Fitting a minibinder to a winged helix-turn-helix regulator

How does a small protein grip a surface that is oily in one place and polar right next door? That is the problem posed by this site on a winged helix-turn-helix transcriptional regulator from Bifidobacterium. One helix displays methionine, tyrosine, cysteine and valine among acidic side chains, while a nearby stretch is rich in serine and lysine.

The target sequence is: MKSNKPSSLYDALMYLQCEFVAERNRVNPGNITWQQFDILTILRTGASTPSQIGQRLSMSRSKISKNLSTLRDLGYIKQTPDTHDRRELETSLTPDGRDMLGIIDQQHKTLEEDARQVWSEDEQEEFTALANSLIAKLRQERVDR

The starting binder, 73 residues long, is: SDDDDSSALLEEAREEMFSAFQNYLEANQRYMYNDDDDDDDDDDDDALEAAADAALERFLSAHRRYVRLLLAQ

The predicted pose of the binder on its target:
């Protein structure tokens, strides 16, 4: 009658999320918020307008504007008139913004190193495939909303 | 027994941590996607941000307590 198996996936997902939030907060405690990091990560792959960033992150227009103003004041982004519509601002990373993302990249490398110490190579490959399938499902659900 | 009490305390700390984490996720969602009000009122945004920050701090405190109890087993 007593089975721990049905709750094991739920617990694993909850614990993993808890640990990721705690570790992220430990290694980046003051300068860049989660939202600001997400914005910079989008801009790593190319310049975007505030409207595009807001759609991608499902953030309100006021939240995007406030976060972009803060990131610009910190020197991490720059904004220029968009080539297709001069009333919009093309937003891109500065060199300082790229350097800040490099600090976060090092934190992610530390997490990877810990995982490699815990899992065999076969387990790493299996986790990657399972994680990618879940990530794809979550991304699709946000698009279908 | 002391072992039974320690197990009960660990389970209580786990539940408090999960509850605090869920509260943080909800508060952060309200902050990031505040569209109940068509006005861009900075006071509303500041209150939602403060609530999300407070929920995060409560989660982090509950997480530290849970981990301490777990490692003491």
């Amino acid at each position: 009658m007593k089975s721990n198996k049905p709750s094991s996936l739920y617990d694993a997902l909850m614990y993993l999320q808890c640990e990721f939030v705690a570790e992220r907060n430990r290694v980046n405690p003051g300068n860049i918020t989660w939202q600001q990091f997400d914005i910079l990560t989008i801009l790593r792959t190319g310049a975007s307008t505030p409207s595009q960033i807001g759609q991608r992150l499902s953030m309100s227009r006021s939240k995007i504007s406030k976060n972009l103003s803060t990131l610009r004041d910190l020197g991490y982004i720059k904004q220029t008139p968009d080539t297709h519509d001069r009333r919009e601002l093309e937003t891109s990373l500065t060199p300082d913004g790229r350097d800040m993302l490099g600090i976060i990249d090092q934190q992610h490398k530390t997490l990877e190193e810990d995982a490699r110490q815990v899992w065999s190579e076969d387990e790493q490959e299996e986790f990657t495939a399972l994680a990618n399938s879940l990530i794809a499902k979550l991304r699709q659900e946000r698009v279908d909303r | 027994s002391d072992d039974d009490d320690s197990s009960a305390l660990l389970e209580e700390a786990r539940e408090e941590m999960f509850s605090a984490f869920q509260n943080y996720l909800e508060a952060n969602q309200r902050y990031m996607y505040n569209d109940d009000d068509d006005d861009d009122d900075d006071d509303d945004d500041d209150a939602l941000e403060a609530a999300a920050d407070a929920a995060l701090e409560r989660f982090l405190s509950a997480h530290r307590r849970y981990v301490r109890l777990l490692l003491a087993q």

All structures and binding changes here come from computer prediction, with nothing measured at the bench.

The binder meets the target with two helices joined by a loop. Each trial makes two mutations in the binder and compares the result with the running best, initially the starting design. Mutations carry forward only when the variant comes out ahead.

What happens with glutamine in place of Asp45 and isoleucine in place of Phe59? The aspartate forms a salt bridge with target Lys63, and the phenylalanine rests against target Cys18 and Val21. The modelled interaction gets much weaker. No reliable pose emerges, so the cause is uncertain, though removing a charge pair and a broad hydrophobic ring could each be costly.

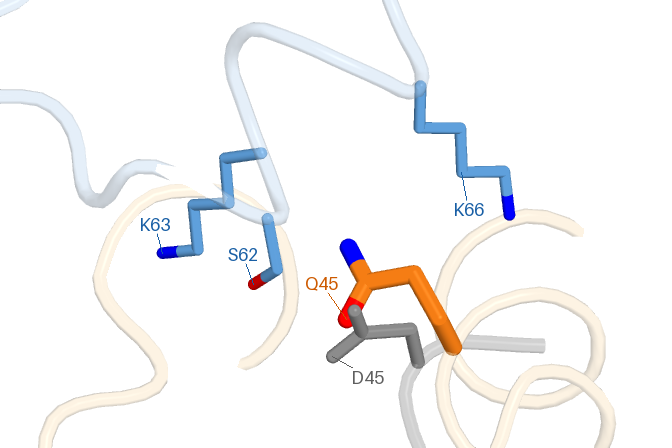
Glutamine in place of Asp45 near target Ser62, Lys63 and Lys66, with the old side chain gray, the new one orange and target residues blue. In every panel, a dashed line is a polar contact in that particular model; the discussion ignores those that don't recur across predictions.

How does the binder fare with proline in place of Asn28 and histidine in place of Asn34? Asn28 hydrogen-bonds to target Gln35, while Asn34, in the loop, grazes target Ser60 and Lys63. The variant comes out behind in the prediction. Neither new residue holds a contact, and proline, lacking a backbone amide hydrogen, may disturb the first helix.

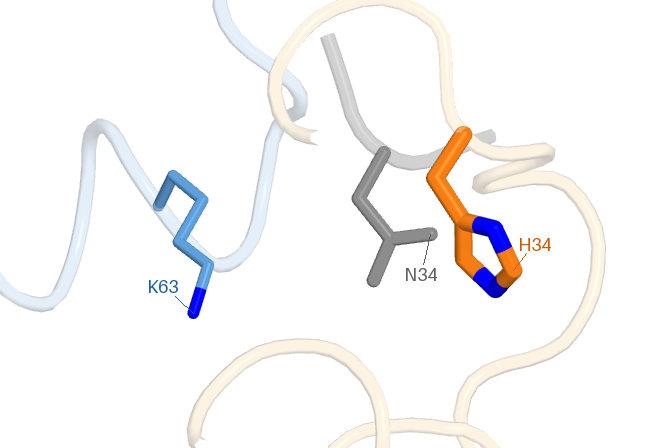
Histidine in place of Asn34, with target Lys63.

What about leucine in place of Met32 and aspartate in place of Leu70? Met32 lies against target Gln35 and shares a backbone hydrogen bond with target Ser60, whereas Leu70 has no consistent partner. Predicted binding is about the same. Leucine keeps the Gln35 contact, perhaps enough to stand in for methionine, although the backbone bond and two salt bridges elsewhere disappear.

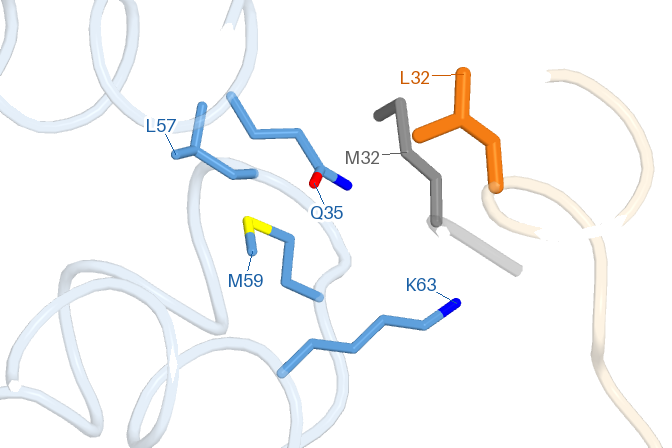
Leucine in place of Met32, with target Gln35, Leu57 and Met59.

What follows from glutamate in place of Arg14 and phenylalanine in place of Leu56? Arg14 pairs with target Asp11 and leans on target Tyr15, and Leu56 just reaches target Val21 and Asn25. The modelled interface deteriorates sharply. Glutamate hydrogen-bonds to target Tyr15, and the new ring meets target Val21, Asn25 and Trp34. A likely cost is that the salt bridge gives way to two neighboring negative charges.

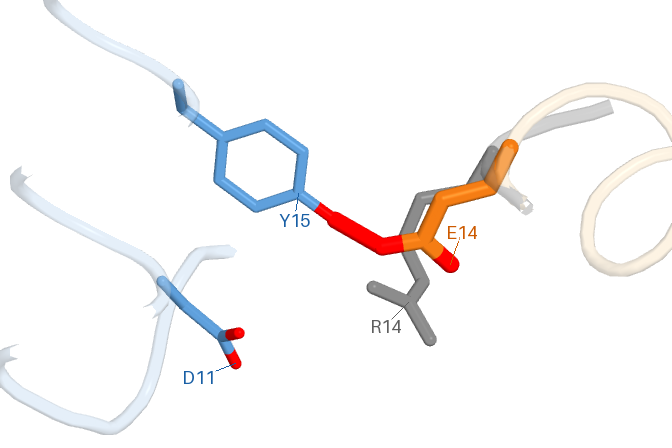
Glutamate in place of Arg14, with target Asp11 and Tyr15.

Does anything change with tryptophan in place of Tyr31 and phenylalanine in place of Tyr33? Tyr31 contacts target Gln35 and Lys63, and Tyr33 touches target Ser58. The prediction hardly moves. Tryptophan lies against target Thr33 and Gln35 and retains a backbone hydrogen bond to target Lys63. Phe33 finds no lasting partner, which suggests that the old ring's contact contributes little.

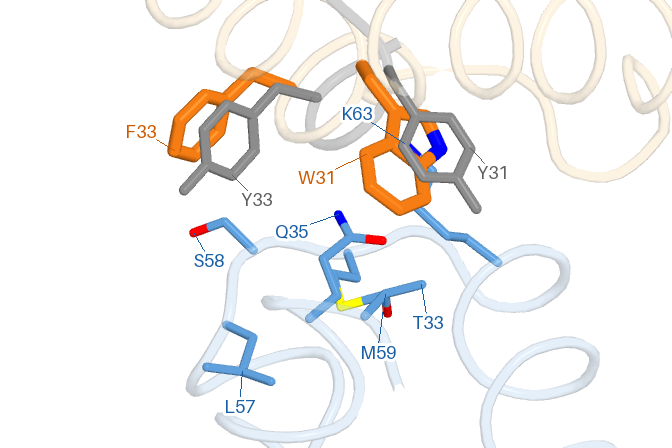
Tryptophan in place of Tyr31 and phenylalanine in place of Tyr33, with target Thr33, Gln35, Ser58 and Lys63.

What is the effect of lysine in place of Phe21 and tryptophan in place of Asn34? Phe21 covers target Gln17, Cys18 and Val21, while Asn34 only skims the target. The pair is predicted to impair binding severely. The binder cannot be placed with confidence, but burying a charge against a largely nonpolar patch is a plausible problem.

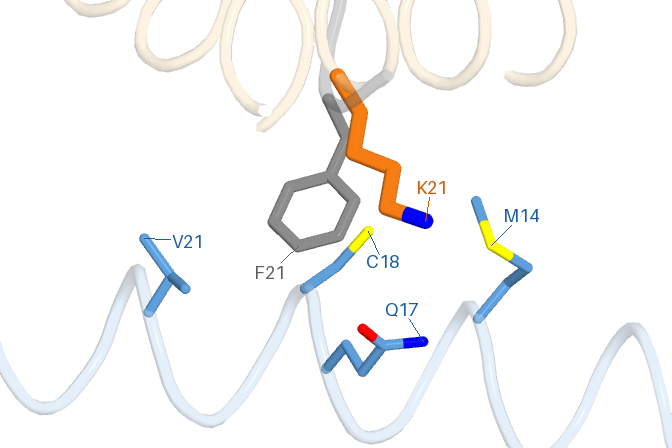
Lysine in place of Phe21, laid onto the earlier design's pose beside target Met14, Gln17, Cys18 and Val21.

Where do proline in place of Asn34 and phenylalanine in place of Leu60 lead? Asn34 is lightly engaged, and Leu60, on the second helix, sits against target Ala22 and Asn25. This variant falls far behind in the prediction. Proline brushes target Lys63, the ring settles on target Val21 and Asn25, and binder Tyr66 loses its hydrogen bond to target Tyr15. The ring may nudge the helix, or proline may constrain the loop.

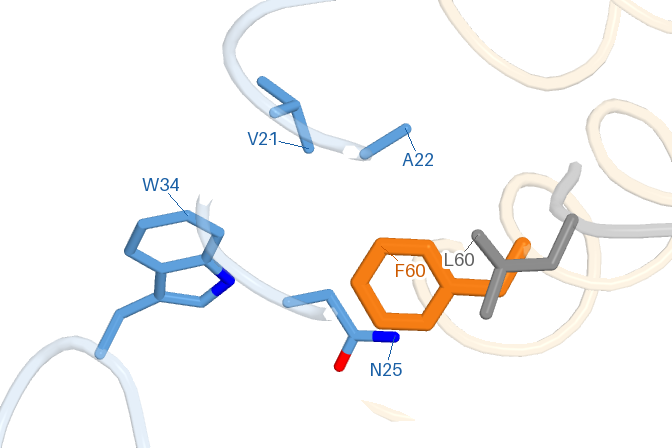
Phenylalanine in place of Leu60, with target Val21, Ala22 and Asn25.

What if one hydroxyl goes and another arrives, with phenylalanine in place of Tyr31 and tyrosine in place of Phe59? Tyr31 touches target Gln35 and Lys63, and Phe59 touches target Cys18 and Val21. The modelled interaction becomes far weaker. Phe31 now contacts only target Thr33. Tyr59 keeps its packing and hydrogen-bonds to the backbone of target Cys18, but binder Leu60 and Tyr66 each lose a contact, hinting that the hydroxyl fits at its neighbors' expense.

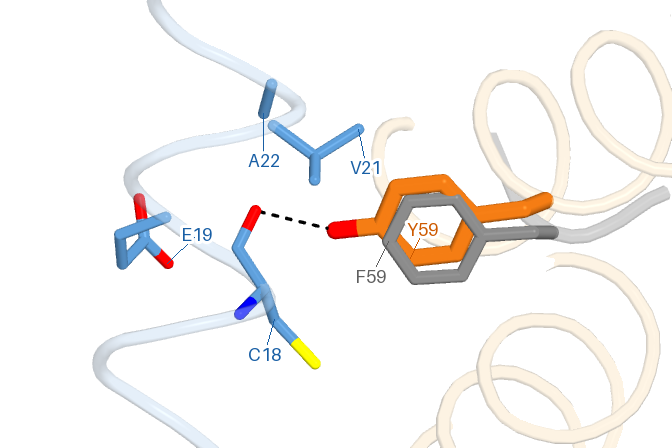
Tyrosine in place of Phe59, with target Cys18, Val21 and Ala22.

How about leucine in place of Phe21 and valine in place of Asp36? Phe21 lies over target Gln17, Cys18 and Val21, and Asp36, in the loop, has no regular partner. The modelled interface improves, making this the running best. Leucine nestles against target Met14, Gln17 and Cys18, and Val36 makes a backbone hydrogen bond to target Ser62. Either could explain the gain, which comes despite the loss of salt bridges to target Lys66.

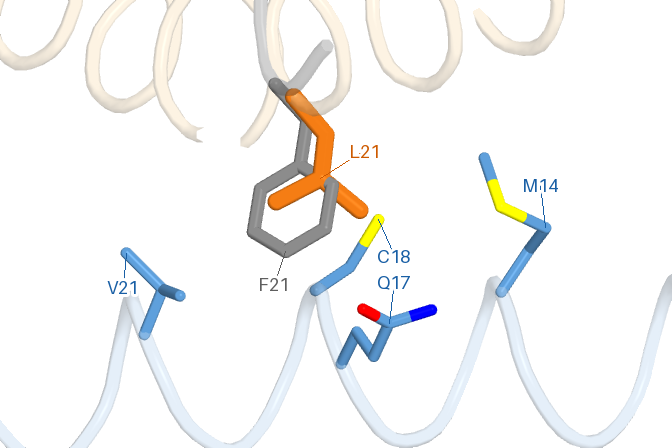
Leucine in place of Phe21, with target Met14, Gln17, Cys18 and Val21.

With Leu21 and Val36 carried forward, what comes of isoleucine in place of Tyr24 and tyrosine in place of Phe59? Both old rings touch target Val21, and Phe59 also meets target Cys18 and Ala22. The modelled interaction weakens greatly, leaving no dependable pose. Tyrosine at 59 again accompanies a setback, so its hydroxyl is suspect, though losing Tyr24 may matter too.

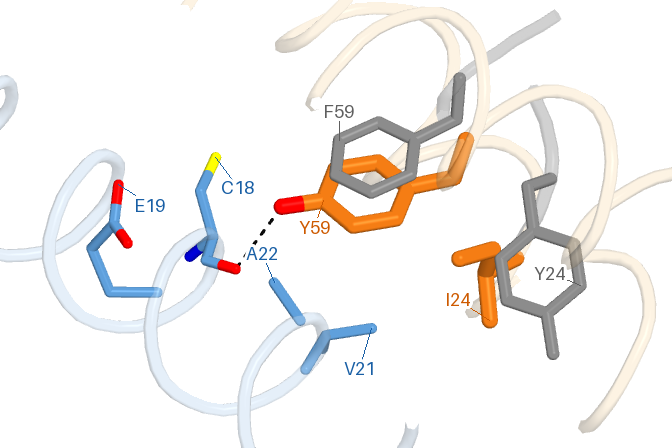
Tyrosine in place of Phe59 and isoleucine in place of Tyr24, with target Cys18, Val21 and Ala22.

What do tryptophan in place of Phe18 and glutamate in place of Leu56 do? Phe18 sits among target Met14, Tyr15 and Cys18, and Leu56 now rests on target Asn25. They are predicted to impair binding badly. Tryptophan keeps Met14 and Tyr15 but misses Cys18, glutamate holds no contact, and binder Arg14 loses its salt bridge. The larger ring may not fit the same space.

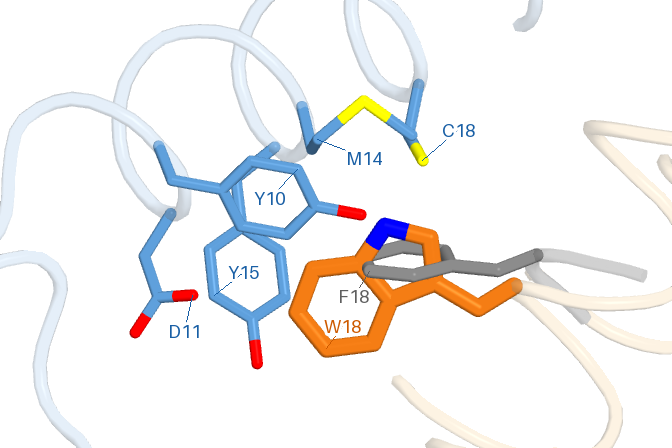
Tryptophan in place of Phe18, with target Asp11, Met14, Tyr15 and Cys18.

And tyrosine in place of Phe18, with glutamine in place of Leu60? Phe18 has those same partners, and Leu60 contacts target Asn25. The design comes out far behind in the prediction. Tyrosine preserves the ring's contacts, yet binder Arg14 again parts from target Asp11, and glutamine scarcely reaches the target. Added polarity at either position could be responsible.

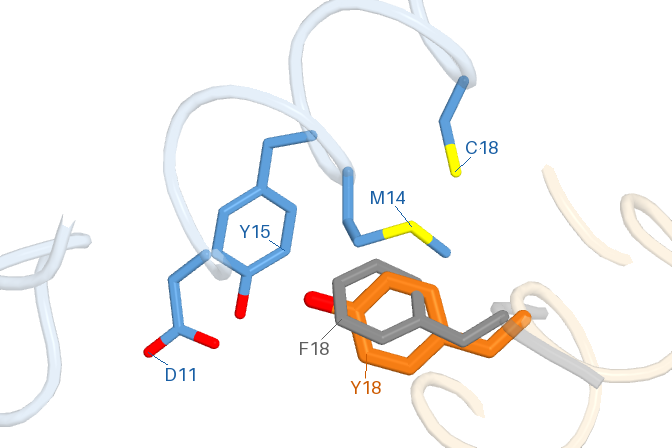
Tyrosine in place of Phe18, with target Asp11, Met14, Tyr15 and Cys18.

How do histidine in place of Arg14 and asparagine in place of Met32 perform? Arg14 engages target Asp11 and Tyr15, while Met32 contacts target Gln35, Met59 and Ser60. The modelled interface deteriorates markedly. Histidine hydrogen-bonds to target Tyr15, and asparagine to target Gln35 and Ser60, but the Asp11 salt bridge and binder Asn34's backbone bonds vanish. Shorter and mostly uncharged, histidine is probably a poor substitute for arginine.

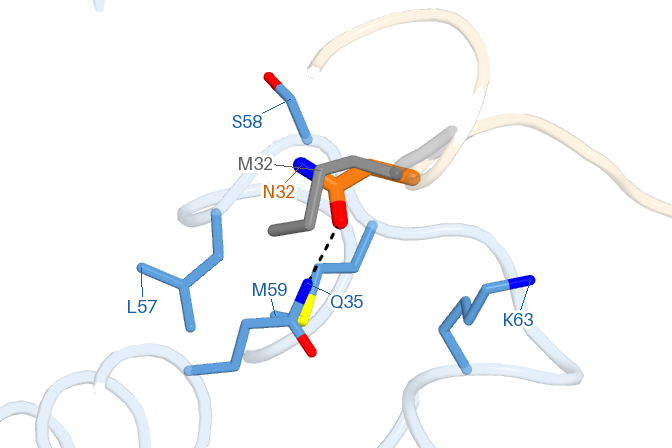
Asparagine in place of Met32, with target Gln35, Ser58 and Met59.

What results from proline in place of Leu21 and leucine in place of Phe59? The old residues approach target Cys18 and its neighbors from different helices. The modelled interaction gets much weaker. There is no trustworthy pose to inspect, but proline could distort the first helix, and leucine may cover less surface than the ring.

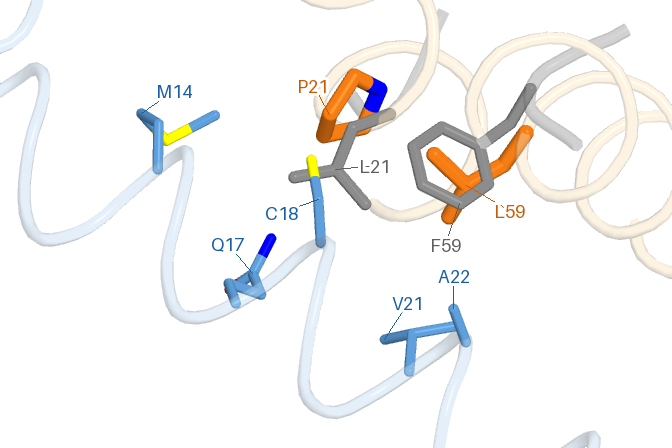
Proline in place of Leu21 and leucine in place of Phe59, with target Met14, Cys18, Val21 and Ala22.

What happens with glutamine in place of both Met32 and Val36? Met32 meets target Gln35, Met59 and Ser60, and Val36 has its backbone bond to target Ser62. The mutations are predicted to impair binding. Gln32 only grazes target Gln35, and Gln36 has no stable contact. These polar side chains may favor water, loosening this part of the binder.

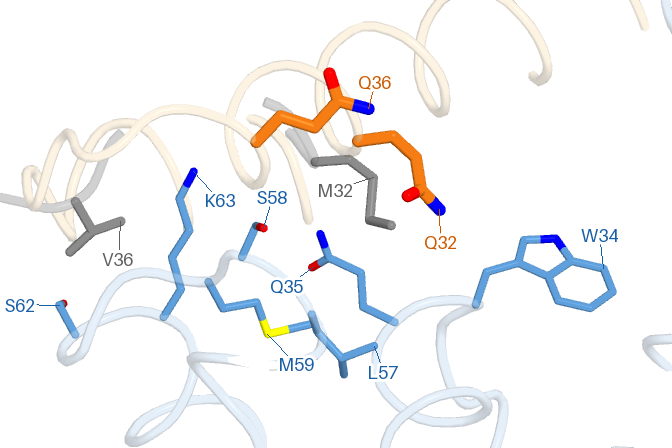
Glutamine in place of Met32 and Val36, with target Gln35, Met59 and Ser62.

What about leucine in place of Met32 and alanine in place of Tyr33? Met32 has the contacts just described, and Tyr33 leans on target Ser58. The modelled interaction gets stronger, and both mutations join the running best. Leucine preserves methionine's contacts, including the backbone bond, while alanine lightly touches target Ser58 and Ser60. Binder Asp35 now meets target Ser60. Since leucine at 32 was earlier part of a neutral pair, trimming the ring may be what lets the loop settle, but neither mutation is tested alone.

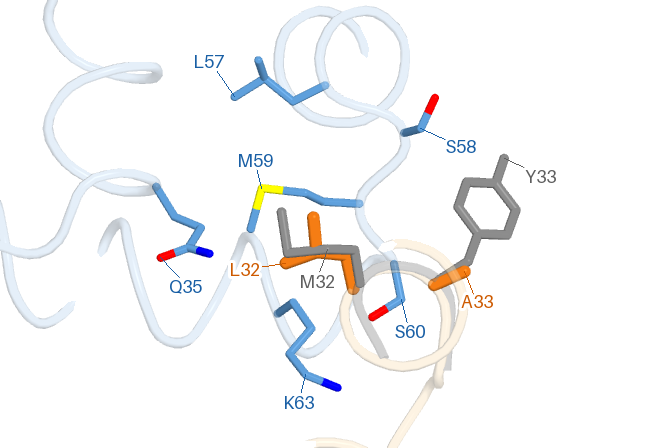
Leucine in place of Met32 and alanine in place of Tyr33, with target Gln35, Ser58, Met59 and Ser60.

How does this design respond to phenylalanine in place of Tyr31 and methionine in place of Leu60? The old residues contact target Lys63 and Asn25, respectively. It comes out roughly level in the prediction, so neither mutation stays. Phe31 keeps the Lys63 contacts, suggesting that the hydroxyl is dispensable, and flexible methionine reaches target Ala22 as well as Asn25.

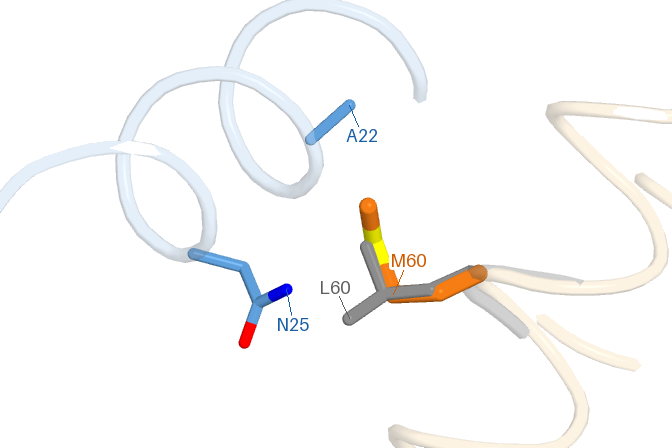
Methionine in place of Leu60, with target Ala22 and Asn25.

What comes of valine in place of Phe18 and arginine in place of Asn34? Phe18 spans target Met14, Tyr15 and Cys18, and Asn34 makes backbone hydrogen bonds to target Ser60 and Lys63. The modelled interface deteriorates steeply. The binder shifts, with valine touching only target Met14, arginine bonding to the backbone of target Ser58, and binder Arg14 losing its salt bridge. Valine is probably too small, though the altered loop may contribute.

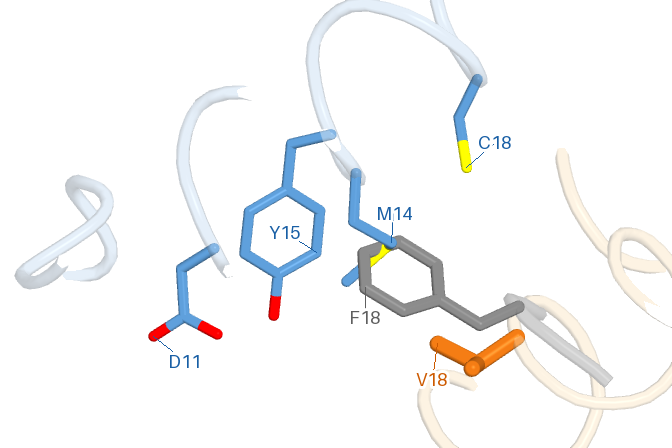
Valine in place of Phe18, with target Asp11, Met14, Tyr15 and Cys18.

The overall best design has leucine in place of both Phe21 and Met32, alanine in place of Tyr33 and valine in place of Asp36. It comes out far ahead of the start in the prediction, with a confidently modelled interface.

Its sequence is: SDDDDSSALLEEAREEMFSALQNYLEANQRYLANDVDDDDDDDDDDALEAAADAALERFLSAHRRYVRLLLAQ

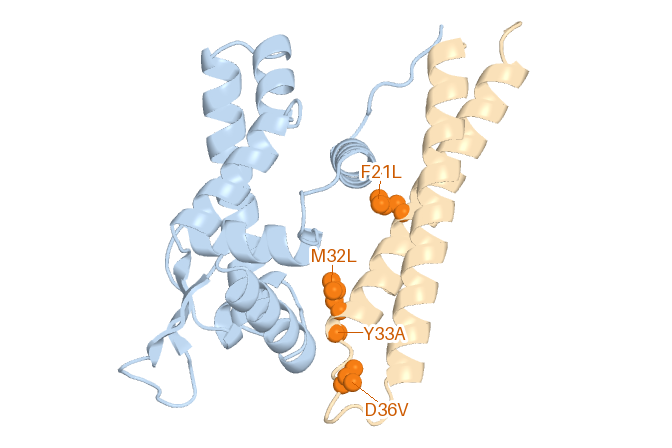
The whole final complex, with the target pale blue, the binder pale orange and side chains that differ from the start as orange spheres.

What does this target want? Because mutations come in pairs, preferences at single positions are inferences. The predictions favor a hydrophobic core over target Met14, Tyr15, Cys18 and Val21, with phenylalanine at binder positions 18 and 59, leucine at 21, and leucine or methionine nearby at 60. Around it, they favor arginine at 14 to pair with target Asp11. Binder His63 and Tyr66 hydrogen-bond to target Glu19 and Tyr15, though neither is varied.

Toward the serine-rich stretch, the predictions favor a nonpolar side chain at binder position 32, particularly leucine with alanine beside it, and a loop whose Asn34 and Val36 make backbone hydrogen bonds to target Ser60, Ser62 and Lys63. Binder position 31 appears to accept several aromatic rings. The predictions argue against resizing the core phenylalanines, adding polarity to the hydrophobic contacts, removing the positive charge at 14 or putting proline in the first helix, even where a variant gains a hydrogen bond.